The target is an integrase from Gammaproteobacteria, and the chain shown may be only one domain of it. Integrases are enzymes that insert one piece of DNA into another.

Target sequence: MKPLLLEIHRITNGYARKGGKDNRAQQQRRMLAFGEFCIAQGAHSLGQVGGKHVIRYYRSEPMAELSDRTREAHYYALKQLWKLAEKQGCPPKPFTAERRQLPKQNR

The binder is a nanobody, a single antibody domain that meets its target mainly through three loops, CDR1, CDR2 and CDR3. Residues in both chains are numbered sequentially along the sequences shown.

Starting nanobody: QVQLVESGGGSVQAGGSLRLSCAASGSISSFHFLGWYRQAPGKQRELVAAIDFHGVIYYADFVKGRFTISRDNAKNTVYLQMNSLKPEDTAVYYCKAIKLIIGSGGEAYRYWGQGTQVTVSS

This is the structural model for those sequences.
């Protein structure tokens, strides 16, 4: 298993098991899917992962084609990952389908 | 390199079911995303469902619980079980595989099947 995925497993396994509910296990799988994307971007550790990876993830081919609700579910998984990894702040919020295009000045 | 071959399409009455299969000529365990797309005449190709390397599943909103994607790594096959079919589901359905290129800034190899026709009569 690649080092970044091992790191994510180590810090999230307790979270995934404590609830005893499929929801937390599903959230861990979303964190790992993001981790796999970050590996493809050249990251080897969570210390190398930042907001740019999150924005690129939302714009990756399958993520960009999915509903706003699906991208939001990934956002909440990444918020939890940021918390468990003790990163400062929050990950960027996803765009909506209406805002995927370049924004234009109102009026 | 890797070839994807869809099967299981055909004609069915509204409310019916079909199961599409996508057989790969090589291992599917290395793909980061596997999915089904569809294209009706005069429309753009659209994502129907996908499953990633870690088993996270994605559905388009129009699926509304009617379709189920799954994979069998031992058979190198991805499935789309389609239930409660509607005339608006009539389209050519394509299998797609994506393999991310490590260290490339997001580049990927993309593989498409030839498509299989699904026709739903009212």
């Amino acid at each position: 298993m690649k080092p970044l995925l091992l790191e994510i497993h180590r810090i999230t396994n307790g979270y995934a098991r404590k609830g005893g509910k499929d929801n937390r296990a599903q959230q861990q799988r979303r964190m790992l899917a993001f981790g796999e994307f970050c590996i493809a971007q050249g990251a080897h550790s969570l210390g190398q992962v930042g907001g740019k990876h999150v924005i690129r993830y939302y714009r990756s081919e399958p993520m960009a084609e999915l509903s706003d609700r699906t991208r939001e579910a990934h956002y909440y998984a990444l918020k939890q990952l940021w918390k468990l990894a003790e990163k400062q702040g929050c990950p960027p919020k996803p765009f909506t389908a209406e805002r995927r295009q370049l924004p234009k000045q109102n009026r | 390199q890797v070839q994807l071959v869809e099967s299981g399409g055909g004609s069915v009455q509204a409310g019916g079911s079909l199961r599409l299969s996508c057989a790969a000529s090589g291992s599917i365990s290395s793909f980061h995303f596997l999915g089904w797309y569809r294209q009706a005449p005069g429309k753009q190709r659209e994502l129907v469902a996908a499953i990633d390397f870690h088993g996270v599943i994605y559905y388009a909103d129009f699926v509304k619980g009617r379709f189920t994607i799954s994979r069998d790594n031992a058979k190198n096959t991805v499935y789309l079980q389609m239930n409660s079919l509607k005339p608006e589901d009539t389209a050519v359905y394509y299998c797609k595989a994506i393999k991310l290129i490590i260290g490339s800034g997001g580049e990927a190899y993309r593989y498409w099947g030839q498509g299989t026709q699904v026709t739903v009569s009212s």

The site is mostly helical, and it mixes charge with grease. The target's E36, E61 and E65 supply negative charge, R29, R30 and R69 supply positive charge, and L32, F37, A40, P62 and L66 offer nonpolar surface. In the starting design, the binder's K96 and R110, both in CDR3, form salt bridges with E61, while D61 in the framework pairs with R69. F53 and H54 in CDR2 rest on E36, Y58 covers L66, T70 and H74, and L100 in CDR3 lies against F37 and A40. The backbone of G103 hydrogen-bonds to the backbone of A40. Everything here is computed, not measured: the structures are predictions, and each outcome is judged from the predicted interface.

The first variant carries K96->D, in CDR3, and it is predicted to be deleterious. K96 forms a salt bridge with the target's E61; the model does not place D96 reliably, so no contact can be read for it. The likely reason is charge: aspartate is negative, as E61 is, so attraction gives way to repulsion. The starting design remains the incumbent.

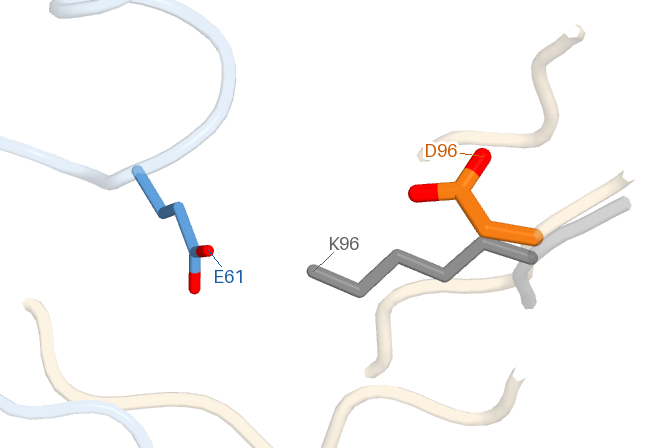
Close-up of K96->D beside the target's E61, with the old side chain in gray, the new one in orange and the target in blue. The close-ups each come from a single predicted structure, whose polar contacts are dashed; the text follows the consensus of the predictions, so the two can differ.

The next variant pairs V56->I in CDR2 with I102->E in CDR3, and together they are predicted to be neutral. I56 keeps V56's contacts with the target's R29 and R30. I102 only grazes K2, I39 and A40, whereas E102 forms a salt bridge with K2 and rests on I39, and the backbone of S104 gains a hydrogen bond with that of A40. Charged groups must shed water to pair, which may offset the gain. Neither mutation is carried forward.

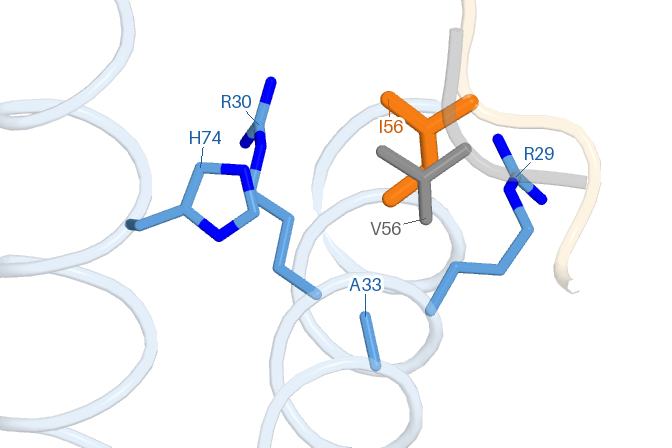
Close-up of V56->I with the target's R29, R30, A33 and H74.

With Y58->W, in CDR2, predicted affinity is lower. Y58 lies against the target's L66, T70 and H74, but W58 has no reliably predicted position. Tryptophan is the larger side chain, so it may fit poorly here, though the contacts cannot confirm this. Y58 stays.

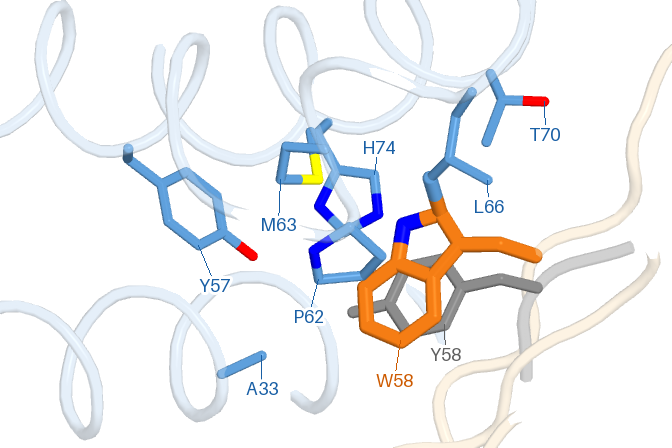
Close-up of Y58->W with the target's A33, Y57, P62, M63, L66, T70 and H74.

The variant D52->I + F53->H changes two neighbors in CDR2 and is predicted to bind better. D52 does little more than touch the target's A33, while I52 rests on P62. F53 sits against E36; H53 does too, and adds a hydrogen bond to it. The backbone of G105 also gains a hydrogen bond with that of A40. Replacing a charged side chain with a nonpolar one beside a proline plausibly helps, but the two mutations are not separated. Both are carried into the new incumbent.

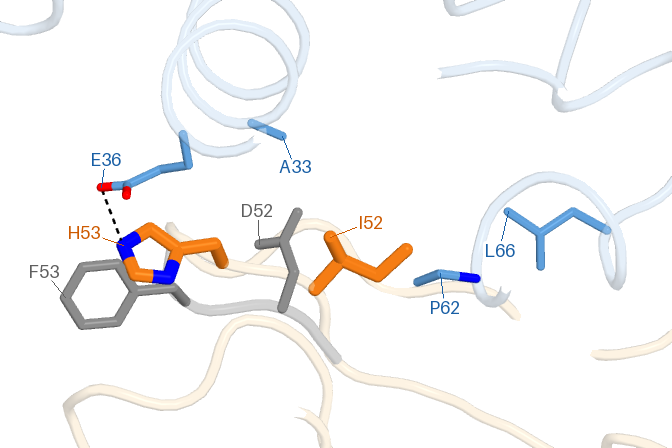
Close-up of F53->H and D52->I with the target's A33, E36, P62 and L66.

Position 58 returns with Y58->T, which is predicted to be neutral. In the incumbent, Y58 contacts the target's L66, T70 and H74 and hydrogen-bonds to H74; the smaller T58 only brushes L66 and T70. The binder also resettles on the target. F33 gains contact with E65, I52 with L66 and H53 with F37, while H53 leaves E36, K96 loses its salt bridge with E61, and G105 loses its hydrogen bond with A40. These gains and losses may roughly cancel. The incumbent keeps Y58.

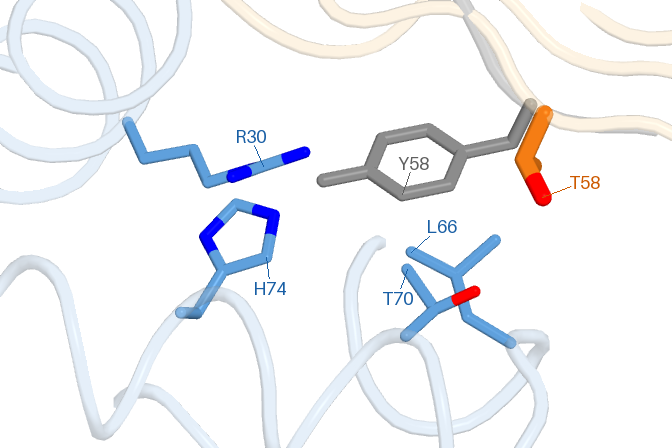
Close-up of Y58->T with the target's R30, L66, T70 and H74.

The variant H53->K + V56->Q + I102->V is also predicted to be neutral. At position 53 in CDR2, a salt bridge with the target's E36 replaces histidine's hydrogen bond to the same residue. Q56 keeps V56's contacts with R29 and R30 and adds a hydrogen bond to R30. In CDR3, I102 rests on I39, whereas V102 makes only slight contact. R110 gains contact with E61. One polar link to E36 has largely been exchanged for another, which may be why little changes. None of the three is kept.

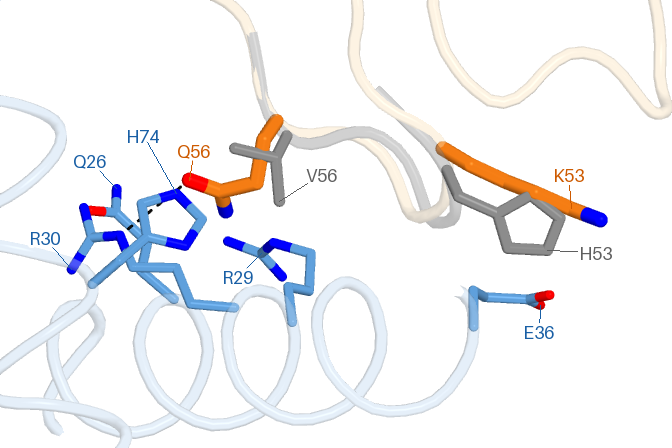
Close-up of V56->Q and H53->K with the target's Q26, R29, R30, E36 and H74.

Next comes I52->L + H53->F + I101->L, and this variant ranks better. L52 keeps I52's contact with the target's P62 and adds L66. F53, the starting residue restored, trades histidine's hydrogen bond to E36 for broad contact with A33, E36, F37, Y57 and P62. In CDR3, residue 101 only grazes A40 before and after. The binder shifts as well: H54 reaches A33 and its backbone hydrogen-bonds to E36, while V56 loses R30 and G105 loses A40. Phenylalanine's large nonpolar ring suits this largely greasy surface, a plausible reason, though the mutations arrive together. All three join the incumbent.

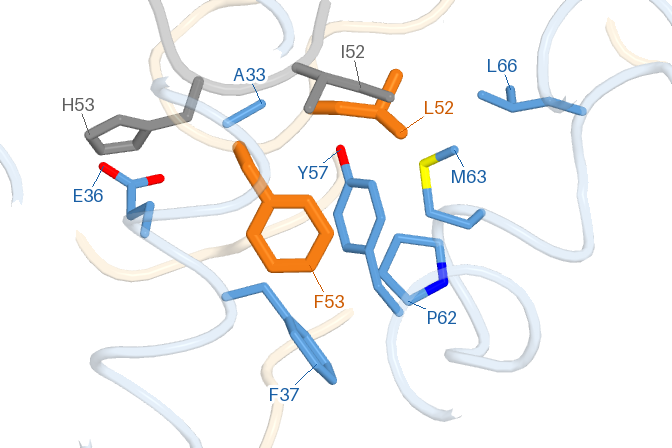
Close-up of H53->F and I52->L with the target's A33, E36, F37, Y57, P62, M63 and L66.

The variant L52->T + G103->S + Y109->K ranks far worse. L52 contacts the target's P62 and L66; T52, smaller and more polar, holds neither. In CDR3, S103 keeps the backbone hydrogen bond with A40, and residue 109 has no lasting contact in either form. F53 also loses A33 and E36, although H32 gains contact and a hydrogen bond with E36. The contacts point toward position 52, but the mutations are not tested apart. The incumbent stands.

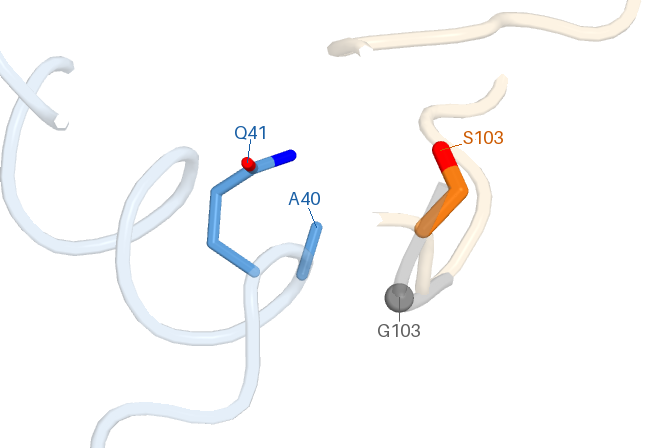
Close-up of G103->S with the target's A40 and Q41.

A108->V, near the end of CDR3, is predicted to be neutral. A108 just touches the target's E61, and V108 just touches E61 and R107. V56 regains contact with R30. A slightly larger nonpolar side chain changes little at this edge, in keeping with the result. A108 is retained.

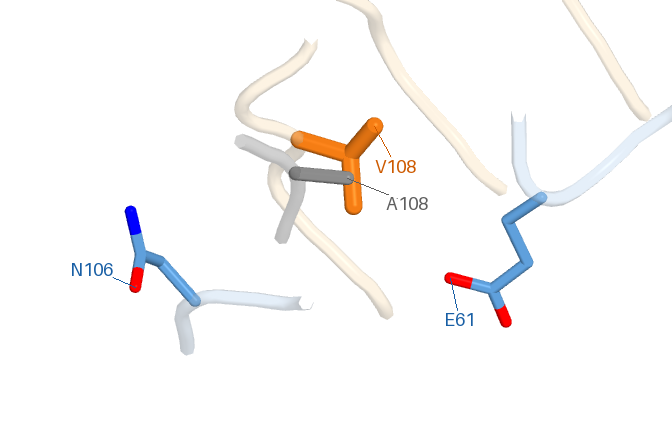
Close-up of A108->V with the target's E61 and N106.

With F33->L + G106->K + R110->Y, predicted affinity is much lower. In CDR1, F33 contacts the target's P62 and E65, and L33 keeps only P62. In CDR3, G106 grazes Q41, while K106 finds no lasting partner. R110 both rests on E61 and forms a salt bridge with it; Y110 moves to R107 instead. Tyrosine has no positive charge to offer E61, so losing that pairing probably contributes, but the three effects cannot be divided. All three mutations are dropped.

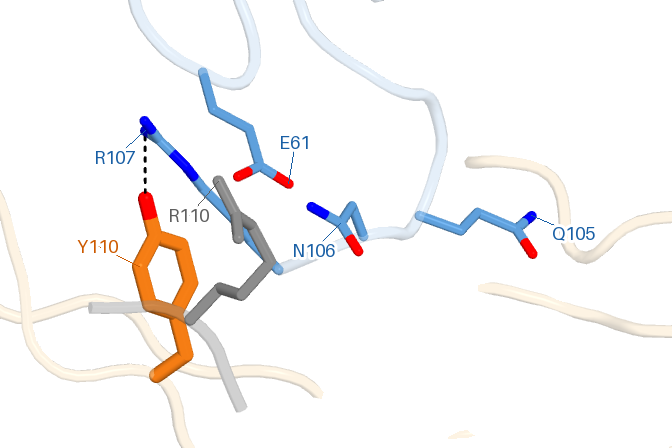
Close-up of R110->Y with the target's E61, Q105, N106 and R107.

The CDR3 variant I98->K + A108->L is predicted to be strongly deleterious. I98 lies on the target's E61 and P62, and A108 only touches E61. The model places neither new side chain reliably, so the contacts do not explain the drop. Lysine's charge might have been expected to attract E61, so charge alone is no explanation either; losing a nonpolar side chain beside P62 may matter. The incumbent is unchanged.

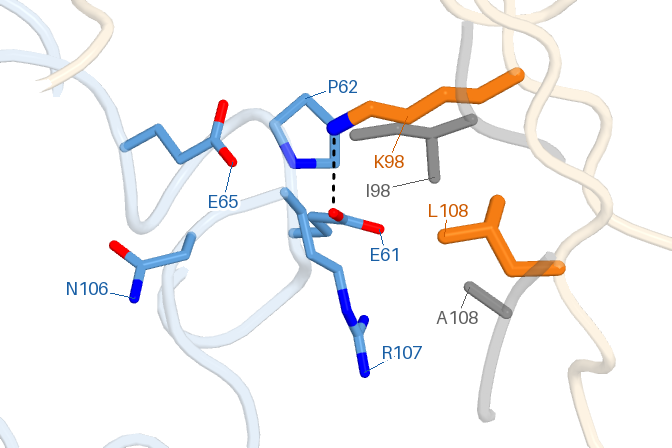
Close-up of I98->K and A108->L with the target's E61, P62, E65, N106 and R107.

G106->L, in CDR3, is predicted to boost binding by a large margin. G106 has no side chain and only grazes the target's Q41. L106 reaches F37, R56, R59 and S60, and the backbone of neighboring G105 gains a hydrogen bond to Q41. Here one mutation acts alone, so the gain belongs to it. Leucine probably helps by covering nonpolar surface, including F37, that glycine leaves bare. L106 enters the incumbent.

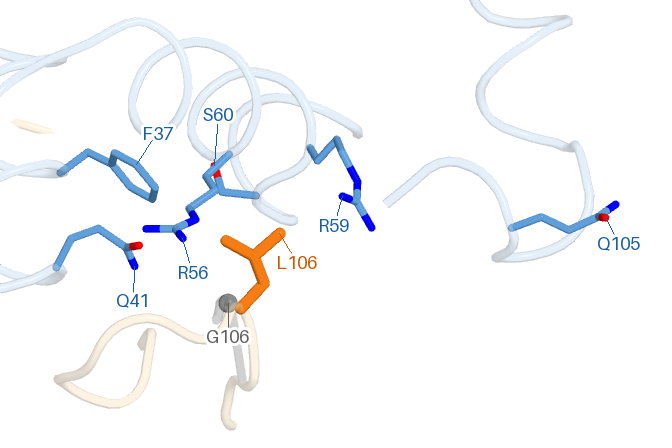
Close-up of G106->L with the target's F37, Q41, R56, R59, S60 and Q105.

The variant G103->L + L106->F ranks far worse. The backbone of G103 hydrogen-bonds to the backbone of the target's A40 and also to Q41; L103 loses both bonds and only grazes those residues. F106 keeps R56 but gives up F37, R59 and S60. G105 loses its hydrogen bond to Q41, and V56 its contact with A33. Leucine's bulk may disturb the close backbone pairing that glycine allows, yet the change at 106 could contribute just as much. Both positions revert to the incumbent's residues.

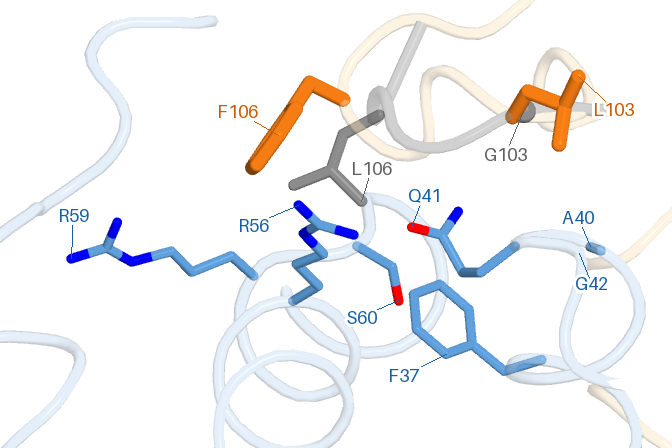
Close-up of L106->F and G103->L with the target's F37, A40, Q41, G42, R56, R59 and S60.

R110->G, in CDR3, is predicted to diminish binding greatly. R110 rests on the target's E61 and forms a salt bridge with it, whereas G110 has no lasting contact. This mutation stands alone, so the loss can be assigned to position 110. Glycine supplies neither positive charge nor a side chain to reach E61. R110 stays.

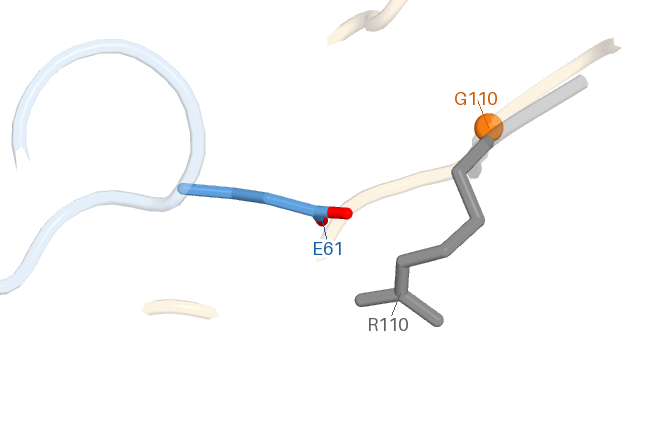
Close-up of R110->G with the target's E61.

The variant L52->K + R110->K is predicted to bind far worse. K52 keeps L52's contact with the target's L66 but loses P62. K110 retains both the contact and the salt bridge that R110 makes with E61. D61 regains its salt bridge with R69, while V56 loses A33. A charged group at position 52, beside nonpolar residues, is a plausible cause, but arginine may also do something at 110 that lysine does not. Neither lysine is adopted.

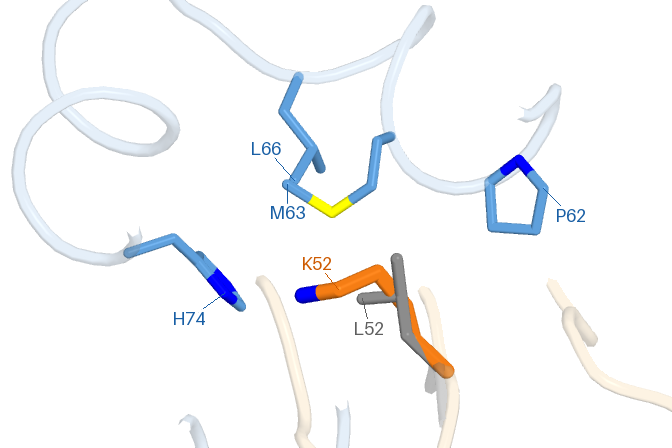
Close-up of L52->K with the target's P62, M63, L66 and H74.

The variant H32->N + H54->Y + L106->G is predicted to be deleterious. N32, in CDR1, makes only slight contact, much as H32 does. Y54, in CDR2, keeps H54's contacts with the target's L32 and A33 and its backbone hydrogen bond to E36, and adds a hydrogen bond to H9. G106 gives up F37, R56, R59 and S60, and G105 loses its hydrogen bond to Q41. D61 regains R69. The lost nonpolar contact at 106 probably outweighs the gains, though the variant does not isolate it. The incumbent holds.

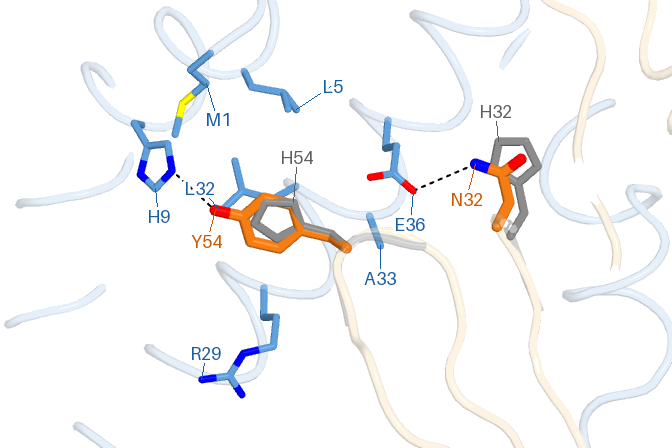
Close-up of H54->Y and H32->N with the target's M1, L5, H9, R29, L32, A33 and E36.

L52->I, in CDR2, is predicted to be beneficial. L52 contacts the target's P62 and L66; I52 keeps only L66, and V56 loses A33. Judged by contacts alone, this should not be an improvement, so they do not explain the result. What can be said is that isoleucine preserves the nonpolar character of the position. I52 replaces L52 in the incumbent.

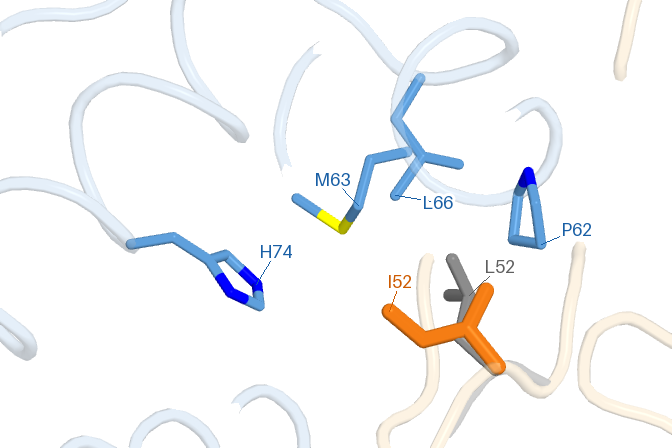
Close-up of L52->I with the target's P62, M63, L66 and H74.

L106->G, now tested alone, ranks worse. G106 again only grazes the target's Q41, losing F37, R56, R59 and S60, and G105 loses its hydrogen bond to Q41. H54 gains contact and a hydrogen bond with E36, and I102 gains contact with A40, but these gains apparently do not make up for the missing leucine side chain. L106 is kept.

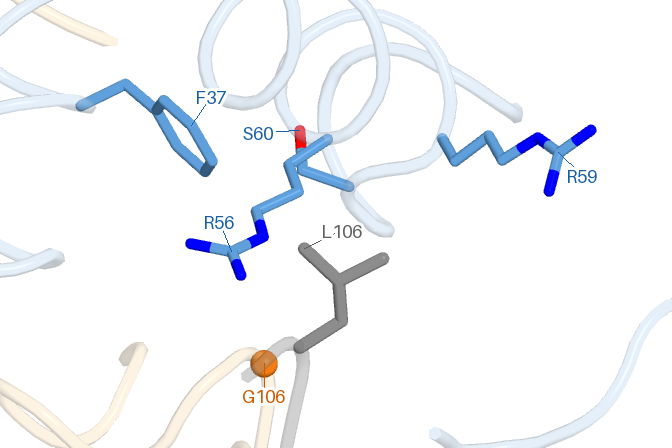
Close-up of L106->G with the target's F37, R56, R59 and S60.

The best design is therefore the incumbent that took up L52->I. It differs from the starting nanobody by D52->I, I101->L and G106->L, with F53 back as it began, and it ranks far better than the start.

Best design: QVQLVESGGGSVQAGGSLRLSCAASGSISSFHFLGWYRQAPGKQRELVAAIIFHGVIYYADFVKGRFTISRDNAKNTVYLQMNSLKPEDTAVYYCKAIKLLIGSGLEAYRYWGQGTQVTVSS

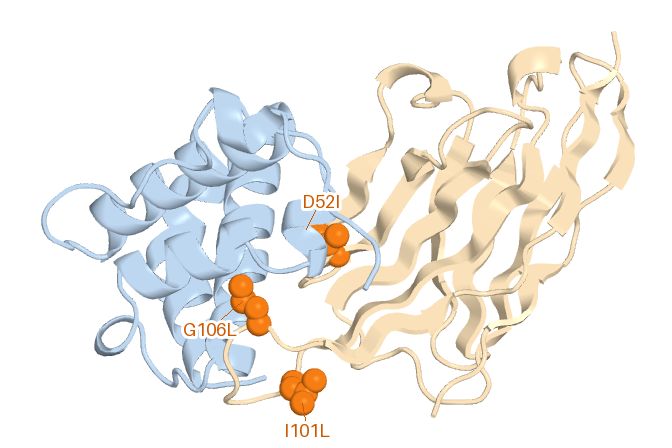
The whole complex, with the target in pale blue, the nanobody in pale orange and the side chains that differ from the start as orange spheres.

What this target wants, so far as the predictions show, is nonpolar side chains over its greasy patches and positive charge facing its glutamates. The clearest lesson is at position 106, where the predictions favor leucine over glycine whichever way the exchange is made. Lysine and phenylalanine there appear only in poorly ranked combinations, so their own effects remain uncertain.

Position 110 calls for arginine facing E61. Glycine alone is heavily penalized, while tyrosine and lysine fare badly only alongside other mutations. The lysine case also warns that a preserved salt bridge does not guarantee a preserved ranking. At 96, the predictions favor a positive side chain near E61 and disfavor aspartate.

Position 52 favors a nonpolar side chain near L66 and P62, with isoleucine ahead of leucine in the direct comparison. Threonine and lysine are best avoided, though both were tested in company. At 53, phenylalanine makes the broadest contact, but no variant isolates its benefit. Position 98 probably needs to stay nonpolar, with the same reservation.

At 58, tyrosine can give way to threonine at little predicted cost, but not to tryptophan. Glycine at 103 keeps its backbone close to A40 and is the prudent choice, although its replacements were never tested alone. Positions 56 and 102 tolerate the changes tried, as 108 does valine, so they offer little leverage. The framework contacts of Y37 with E65 and D61 with R69 were never altered, and keeping them is simply the cautious course.